The target is pyridoxamine 5'-phosphate oxidase from Gammaproteobacteria.

Target sequence: MDALAFLREQRSPMRLAVIDQDGFPIVCSLWYILDGEDILCASHASAKIIRVLKDNPHCAFDVSVNDSPYRGVRGKALATLTKDREGLVLAKLINRFIGDSQPSLKAWLLSRSADEYVIRLTPKTLSSWDYGQRMQGN

Starting minibinder sequence: GKPIKDLMTQAEFDRVTAILRSASGDPNLDATNLTFEDVFEVLSKGKPLDGDELDFLRELFSNVAWRQ

In silico complex, binder last:
Amino acid sequence: MDALAFLREQRSPMRLAVIDQDGFPIVCSLWYILDGEDILCASHASAKIIRVLKDNPHCAFDVSVNDSPYRGVRGKALATLTKDREGLVLAKLINRFIGDSQPSLKAWLLSRSADEYVIRLTPKTLSSWDYGQRMQGN
Amino acid sequence: GKPIKDLMTQAEFDRVTAILRSASGDPNLDATNLTFEDVFEVLSKGKPLDGDELDFLRELFSNVAWRQ
């Protein structure tokens, strides 16, 4: 399965695992888009995940389907954080995951775009699975 | 639109209610019959959300939309 093609087509949120100061992982769900082979997410500057990633940029991610046949992509990445100037990355995320079906939610999210960080994940490992191909036998 | 309570788990709804009460300053706010439009009205008039509250609401409302 082509991992980048899968990531480009999916509309389920990514699961991101980060390493807290106490050594336990934190897992959260984030919208994502691709920029070449990098994965972009956004979060508010005051969110815990931003504080955690500033301290330790090592993370893991998973994007998968919830129904059989199960398919997904997972990997390890390094995170870099930059300010989302003019809210452009956040707007792309909102448009990709909400589209036009919920205009009041979209408007509200766009109005709250100040102080946003872009989380850029640079994958260090990338693997995929597709149990539909395996479950077809042979 | 549908009340948000019908679109999420009880645990999710309880946290949304807590966020609305904090943002509005009304500890007795009852979100049982609020739609998304009502929720956004409350949030727009209230105190700013912290980043964890904002990310939680973004994630939850994304998941609700995707569930449909």
């Amino acid at each position: 399965m082509d991992a980048l093609a899968f990531l480009r087509e999916q509309r389920s949120p990514m699961r991101l695992a980060v390493i807290d100061q106490d050594g336990f992982p934190i897992v959260c769900s984030l919208w994502y888009i691709l920029d070449g082979e990098d994965i972009l997410c956004a979060s508010h500057a005051s969110a815990k995940i931003i504080r955690v990633l500033k301290d330790n940029p090592h993370c893991a991610f998973d994007v998968s389907v919830n129904d059989s046949p199960y398919r997904g992509v997972r990997g390890k990445a390094l995170a870099t954080l930059t300010k989302d100037r003019e809210g452009l990355v956040l707007a792309k995320l909102i448009n990709r995951f909400i589209g036009d079906s919920q205009p009041s939610l979209k408007a509200w999210l766009l109005s709250r775009s100040a102080d946003e960080y872009v989380i850029r994940l640079t994958p260090k490992t990338l693997s995929s699975w597709d149990y539909g191909q395996r479950m077809q036998g042979n | 639109g549908k009340p948000i309570k019908d679109l999420m788990t009880q645990a999710e709804f309880d946290r949304v209610t807590a966020i609305l009460r904090s943002a509005s300053g009304d500890p007795n706010l009852d979100a049982t019959n609020l739609t998304f439009e009502d929720v956004f009205e409350v949030l727009s008039k209230g105190k700013p959300l912290d980043g964890d509250e904002l990310d939680f609401l973004r994630e939850l409302f994304s998941n609700v939309a995707w569930r449909q």

All structures and binding outcomes here are computed predictions, not measurements.

## Candidate 1: p.Ala65Leu

Would the p.Ala65Leu variant outcompete the starting binder for the target?

Prediction: Plausibly not; they look evenly matched. In binder helix 3, Ala65 only grazes the target's Gln102, while the longer leucine rests against it. Elsewhere, hydrogen bonds to target Ser43, Ser46 and Lys48 disappear, and one to Ser29 forms. The starting binder remains the parent, the best design so far on which each candidate is built.

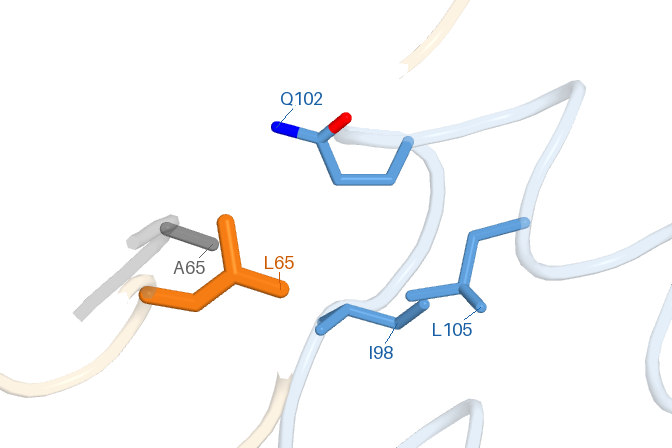
The p.Ala65Leu site beside target Ile98, Gln102 and Leu105, with the old side chain gray, the new one orange and target residues blue. These views use one predicted model apiece and draw its polar contacts as dashes; the description keeps to bonds found in a majority of the models.

## Candidate 2: p.Trp66Tyr

What's the likely effect of p.Trp66Tyr?

Prediction: Likely no real change. Trp66, late in binder helix 3, lies against the target's loop residues Ser12 and Asn66. The smaller tyrosine finds no lasting contact, which suggests that tryptophan's packing adds little in this parent. Trp66 stays.

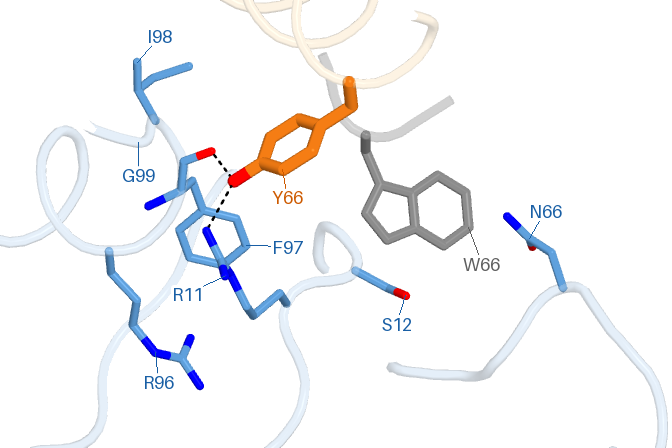
The p.Trp66Tyr site with target residues including Ser12, Asn66 and Ile98.

## Candidate 3: p.Asp52Tyr and p.Phe61Val

Would p.Asp52Tyr with p.Phe61Val make the design bind any differently from the parent?

Prediction: Yes, more weakly. In the parent's helix 3, Asp52 touches target Ala47 and hydrogen-bonds to the backbone of target Lys48, while Phe61 meets target Leu105. The variant cannot be placed reliably, so its contacts are unknown. Either mutation could be responsible, and both are dropped.

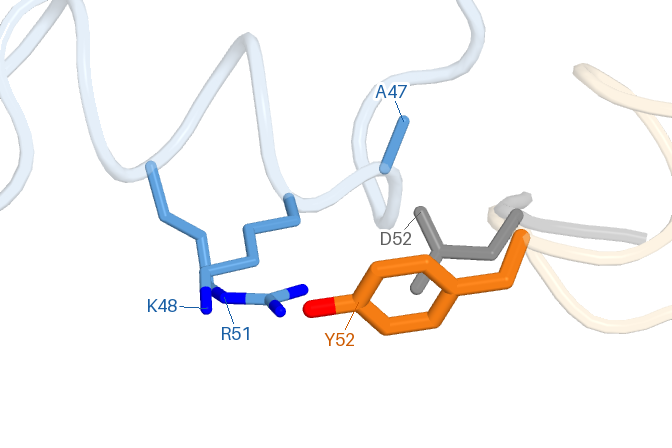
The p.Asp52Tyr mutation laid onto the parent's pose, near target Ala47, Lys48 and Arg51.

## Candidate 4: p.Pro48Glu

Would the p.Pro48Glu variant outcompete the parent?

Prediction: Plausibly not; neither has the edge. The binder's loop residue Pro48 just brushes target Arg112. Glutamate could in principle pair with that arginine, but it makes no stable contact. Other contacts come and go without net benefit, and proline stays.

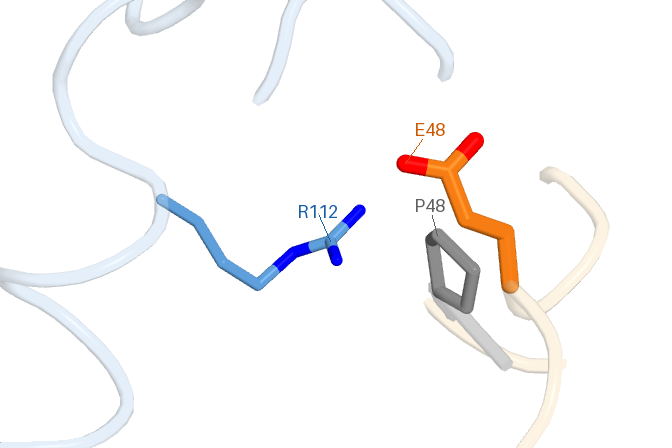
The p.Pro48Glu site beside target Arg112.

## Candidate 5: p.Ala65Asp

What is p.Ala65Asp likely to do?

Prediction: Likely little to binding. Aspartate gives up alanine's faint touch on target Gln102, and the binder shifts, with its Phe61 taking up contact with target Trp108 as its Phe40 lets go. Position 65 appears to tolerate a charge as readily as a leucine. The parent is unchanged.

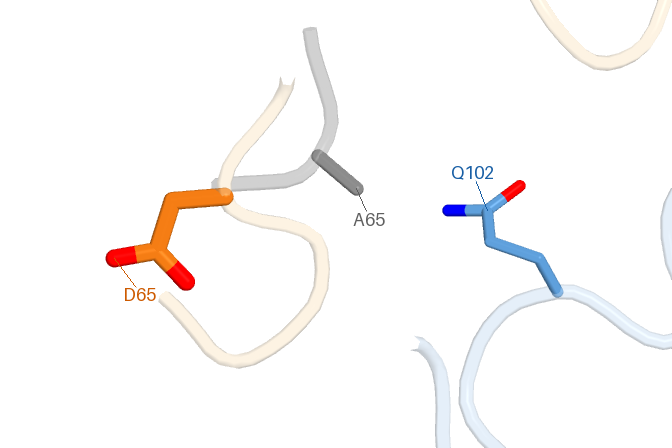
The p.Ala65Asp site beside target Gln102.

## Candidate 6: p.Glu59Thr and p.Ala65Tyr

Would p.Glu59Thr with p.Ala65Tyr change how well the design binds?

Prediction: No, essentially not. In binder helix 3, Thr59 loses glutamate's hydrogen bond to target Ser29 but sits against both Ser29 and Leu30. The binder's new Tyr65 reaches target Ile98 and Gln102. Added packing may offset the lost bond, and neither mutation is kept.

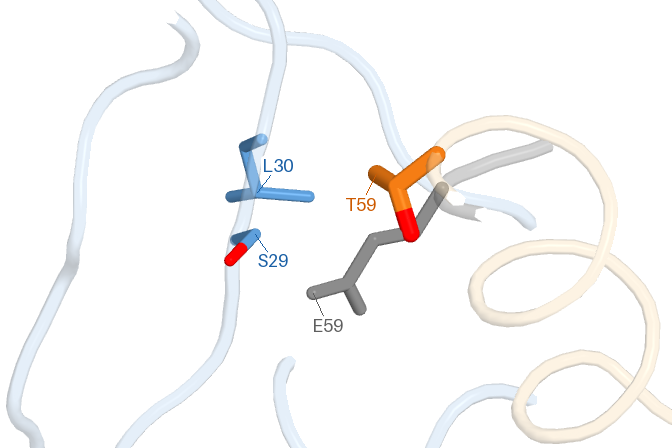
The p.Glu59Thr site with target Ser29 and Leu30.

## Candidate 7: p.Glu41Lys and p.Ala65Val

Would a variant with p.Glu41Lys and p.Ala65Val outcompete the parent?

Prediction: Yes, plausibly it would. The first mutation reverses a charge in binder helix 2, and the second adds a little hydrophobic bulk to helix 3. Neither new side chain holds a steady contact with the target, so contacts do not explain the gain, and neither can take sole credit. Both pass into the new parent.

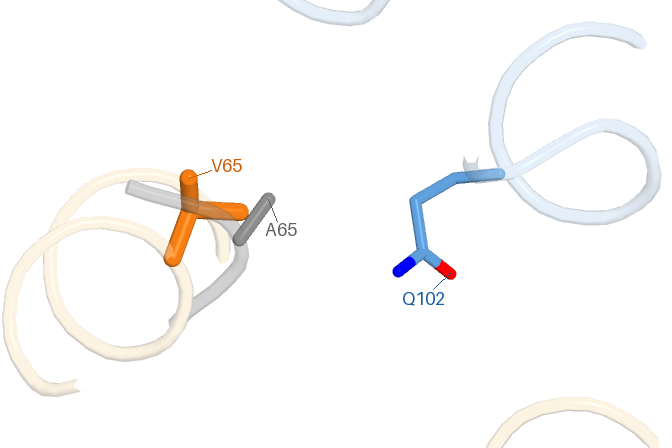
The p.Ala65Val site near target Gln102.

## Candidate 8: p.Phe40Asn

What's the likely effect of p.Phe40Asn?

Prediction: Likely a loss in binding. From binder helix 2, Phe40 spreads across Ser104, Leu105 and Trp108 on a target helix. Asparagine reaches only Trp108, and a small polar amide is probably a poor cover for this largely hydrophobic surface. Phenylalanine stays.

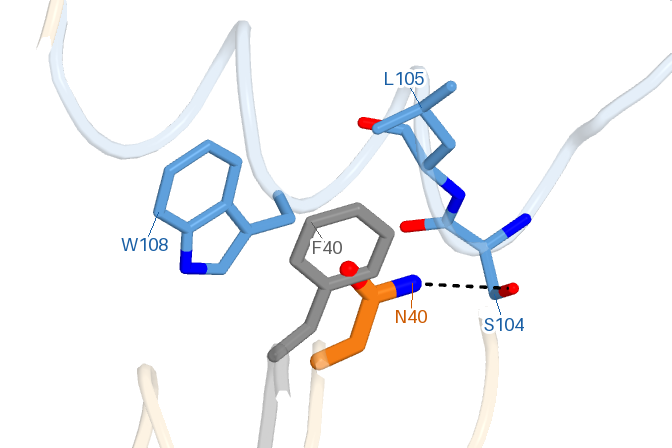
The p.Phe40Asn site with target Ser104, Leu105 and Trp108.

## Candidate 9: p.Arg58Phe

Would p.Arg58Phe leave the design binding any differently?

Prediction: Yes, more weakly. Arg58 in binder helix 3 touches target Leu90 and forms a salt bridge with target Glu116. No dependable pose emerges for the variant, but phenylalanine cannot supply that charge pairing, which is a plausible reason for the loss. Arginine is retained.

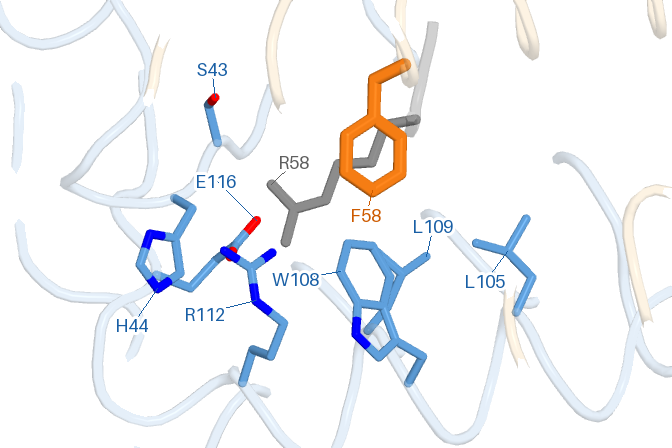
The p.Arg58Phe site with target residues including Trp108, Leu109, Arg112 and Glu116.

## Candidate 10: p.Ser62Ile

Would the p.Ser62Ile variant beat the parent to the target?

Prediction: Yes, plausibly so. Ser62 in binder helix 3 hydrogen-bonds to target Trp31. Isoleucine trades that bond for broader packing against target Pro13, Ser29, Leu30 and Trp31, a patch that seems to suit a branched hydrophobic side chain.

The pose also moves: binder Glu37 gains contacts with target Gln102, Pro103 and the Ser104 backbone, while the start of helix 3 loses hydrogen bonds. Ile62 is carried forward.

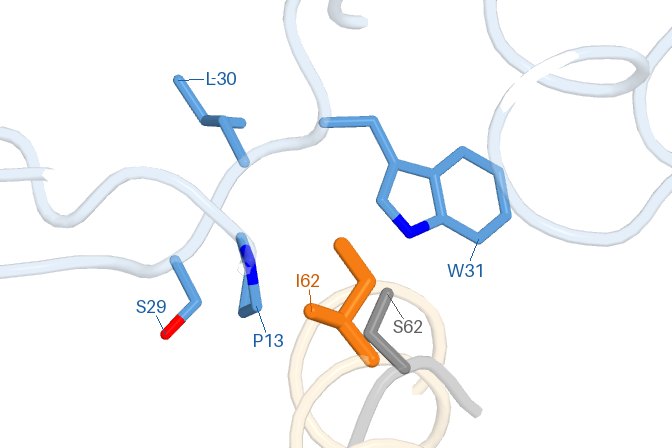
The p.Ser62Ile site with target Pro13, Ser29, Leu30 and Trp31.

## Candidate 11: p.Lys41Gln

What is p.Lys41Gln likely to do?

Prediction: Likely nothing appreciable. The binder's Lys41 only skims target Ser104, whereas glutamine hydrogen-bonds to it. Such a bond may gain little if it merely replaces one to water, and the positive charge does not seem essential here. Lysine stays.

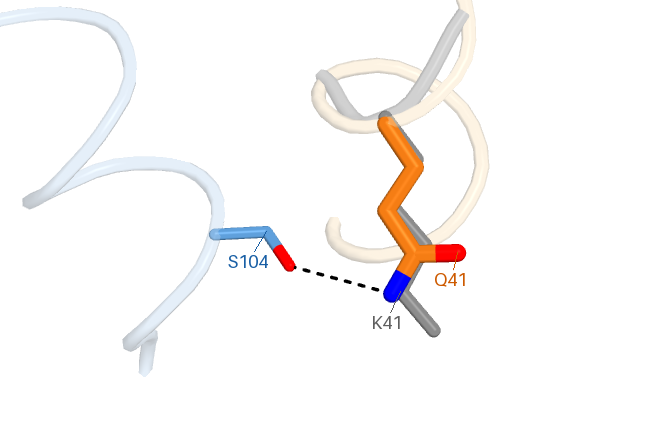
The p.Lys41Gln site beside target Ser104.

## Candidate 12: p.Trp66Tyr

Would p.Trp66Tyr make the current parent bind any differently?

Prediction: Yes, more strongly. The binder's Trp66 now lies against target Ser12, Pro13 and Asn66, with a hydrogen bond to Asn66. Tyrosine keeps that packing and hydrogen-bonds to target Ser12 and the backbone of Ser64 and Asn66.

The same mutation makes no difference in candidate 2. The shift that accompanies Ile62 may be what brings these polar partners within tyrosine's reach. Tyr66 joins the parent.

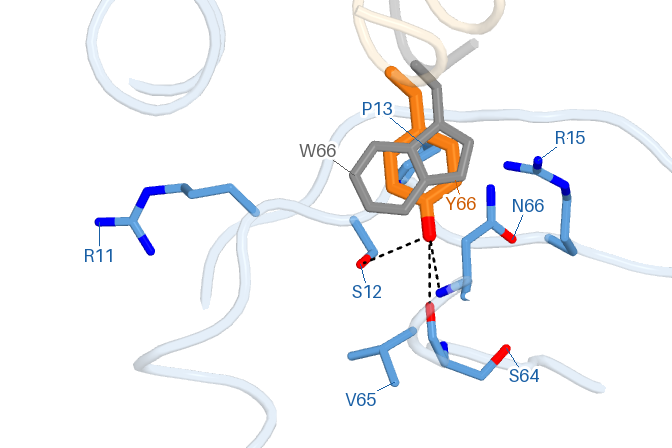
The p.Trp66Tyr site with target residues including Ser12, Pro13, Ser64 and Asn66.

## Candidate 13: p.Val64Ala

Would the p.Val64Ala variant outcompete the parent?

Prediction: Plausibly not; the two look level. Neither valine nor alanine at this spot in binder helix 3 keeps in contact with the target, so trimming the side chain probably leaves the interface alone. Valine stays.

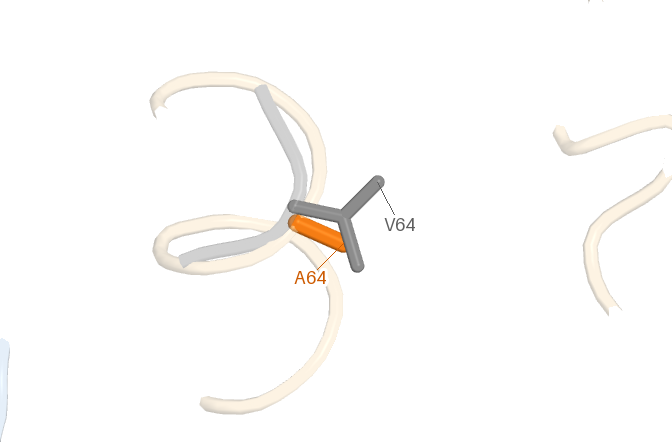
The p.Val64Ala site, with no target residue near enough to draw.

## Candidate 14: p.Ser44Leu

What's the likely effect of p.Ser44Leu?

Prediction: Likely a gain in binding. Ser44 in binder helix 2 scarcely reaches target Trp108. Leucine settles against Ser104, Ala107 and Trp108 on the target helix, probably burying surface that serine leaves open. Meanwhile, binder Leu54 swaps its contact with target Trp108 for one with Arg112. Leu44 is kept.

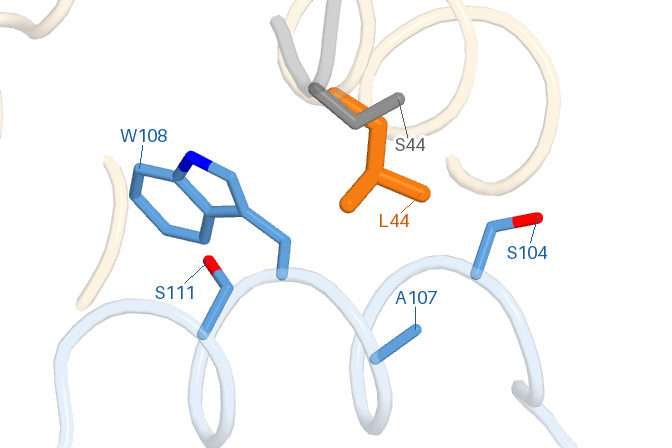
The p.Ser44Leu site with target Ser104, Ala107, Trp108 and Ser111.

## Candidate 15: p.Leu54Met and p.Phe61Ile

Would p.Leu54Met with p.Phe61Ile leave the design binding any differently?

Prediction: Yes, more strongly. In binder helix 3, Met54 keeps leucine's contacts with target His44 and Arg112 and adds Trp108. Binder Ile61 keeps phenylalanine's contacts with target Trp31 and Leu105, leaves Ile98 and Gln102, and also reaches Trp108.

The hydrophobic fit may be closer, although binder Tyr66 loses its bond to the target's Ser64 backbone. This comparison alone cannot separate the two mutations, and both go forward.

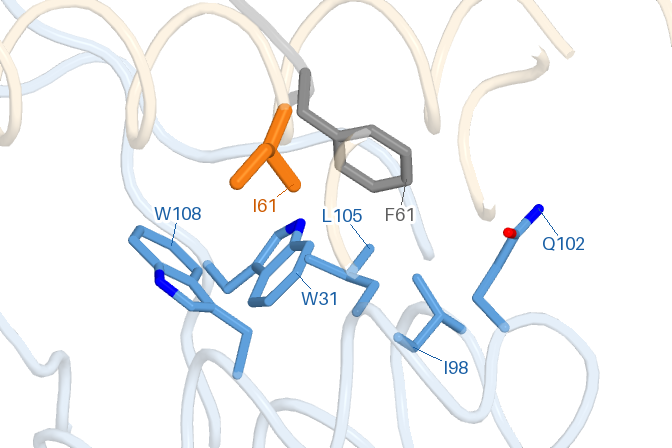
The p.Phe61Ile site with target Trp31, Ile98, Gln102, Leu105 and Trp108.

## Candidate 16: p.Leu43Ser

Would the p.Leu43Ser variant outcompete the parent?

Prediction: No, plausibly it would lose by a wide margin. Leu43 in binder helix 2 rests on target Trp108. Serine hydrogen-bonds to that tryptophan instead, apparently a poor substitute for hydrophobic cover. Binder Glu37 also loses its hold on target Gln102, Pro103 and the Ser104 backbone, suggesting a wider disturbance along helix 2. Leucine stays.

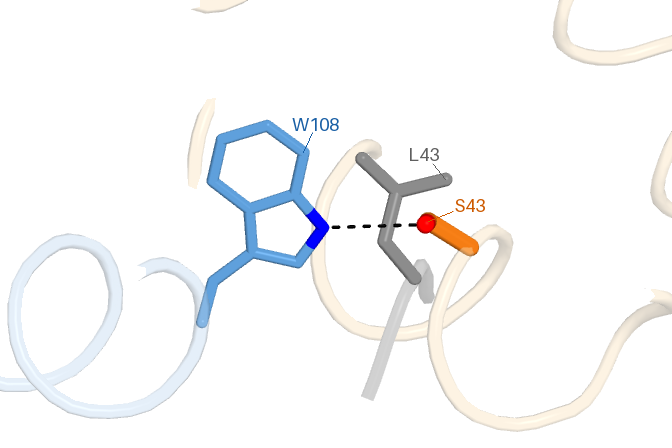
The p.Leu43Ser site beside target Trp108.

## Candidate 17: p.Met54Leu

What's the likely effect of the reversal p.Met54Leu?

Prediction: Likely no real change. Leucine meets the same target residues as methionine: His44, Trp108 and Arg112. That points to p.Phe61Ile as the main source of the gain in candidate 15. The parent keeps Met54.

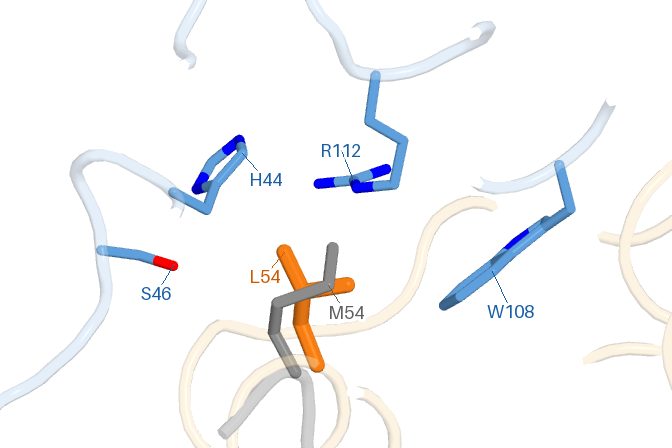
The p.Met54Leu site with target His44, Ser46, Trp108 and Arg112.

## Candidate 18: p.Leu44Tyr

Would p.Leu44Tyr make the design bind any differently from the parent?

Prediction: Yes, more strongly. Tyrosine keeps leucine's contact with target Ala107 but exchanges Ser104 and Trp108 for Ser111, farther along the target helix. The backbone of binder Leu43 also gains a hydrogen bond to target Arg112. The ring's longer reach and this new bond may both help, and Tyr44 is kept.

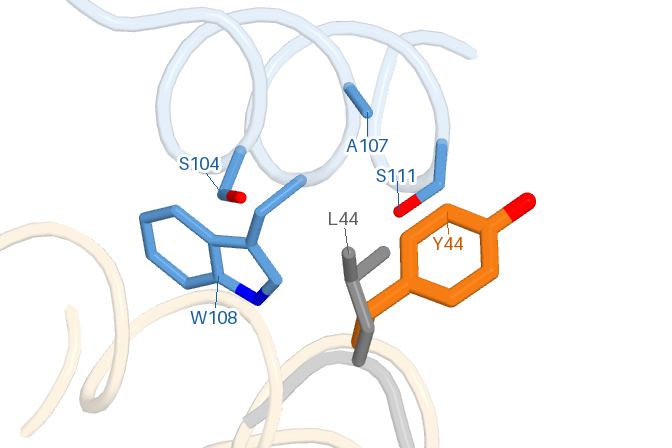
The p.Leu44Tyr site with target Ser104, Ala107, Trp108 and Ser111.

## The best design

Candidate 18 ranks highest, with a confidently modelled interface and far better predicted binding than the start. It carries p.Glu41Lys, p.Ser44Tyr, p.Leu54Met, p.Phe61Ile, p.Ser62Ile, p.Ala65Val and p.Trp66Tyr.

Final sequence: GKPIKDLMTQAEFDRVTAILRSASGDPNLDATNLTFEDVFKVLYKGKPLDGDEMDFLRELIINVVYRQ

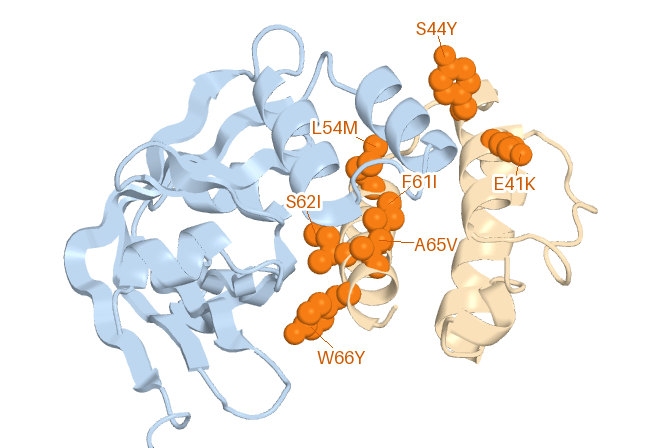
The whole final complex, with the target pale blue, the binder pale orange and side chains that differ from the start as orange spheres.

## What this target wants

The predictions favor hydrophobic cover for the target helix around Leu105 and Trp108. Binder helix 2 supplies it through Phe40, Leu43 and a large residue at 44, where tyrosine ranks above leucine and leucine above serine. Binder Glu37 adds hydrogen bonds near the start of that target helix, though it is never varied.

On binder helix 3, the predictions favor isoleucine at 62 and probably at 61, both against target Trp31, with methionine or leucine at 54. They also favor arginine at 58, opposite target Glu116. Tyrosine at 66 suits the target loops at Ser12 and Asn66, apparently only when the pose allows its hydrogen bonds. Binder positions 48, 64 and 65 look tolerant, and 41 accepts lysine or glutamine.

The changes to avoid are small polar residues at binder positions 40 and especially 43, phenylalanine in place of Arg58, and p.Asp52Tyr combined with p.Phe61Val. In these models, a new hydrogen bond does not repay the loss of hydrophobic packing on the target's Trp108.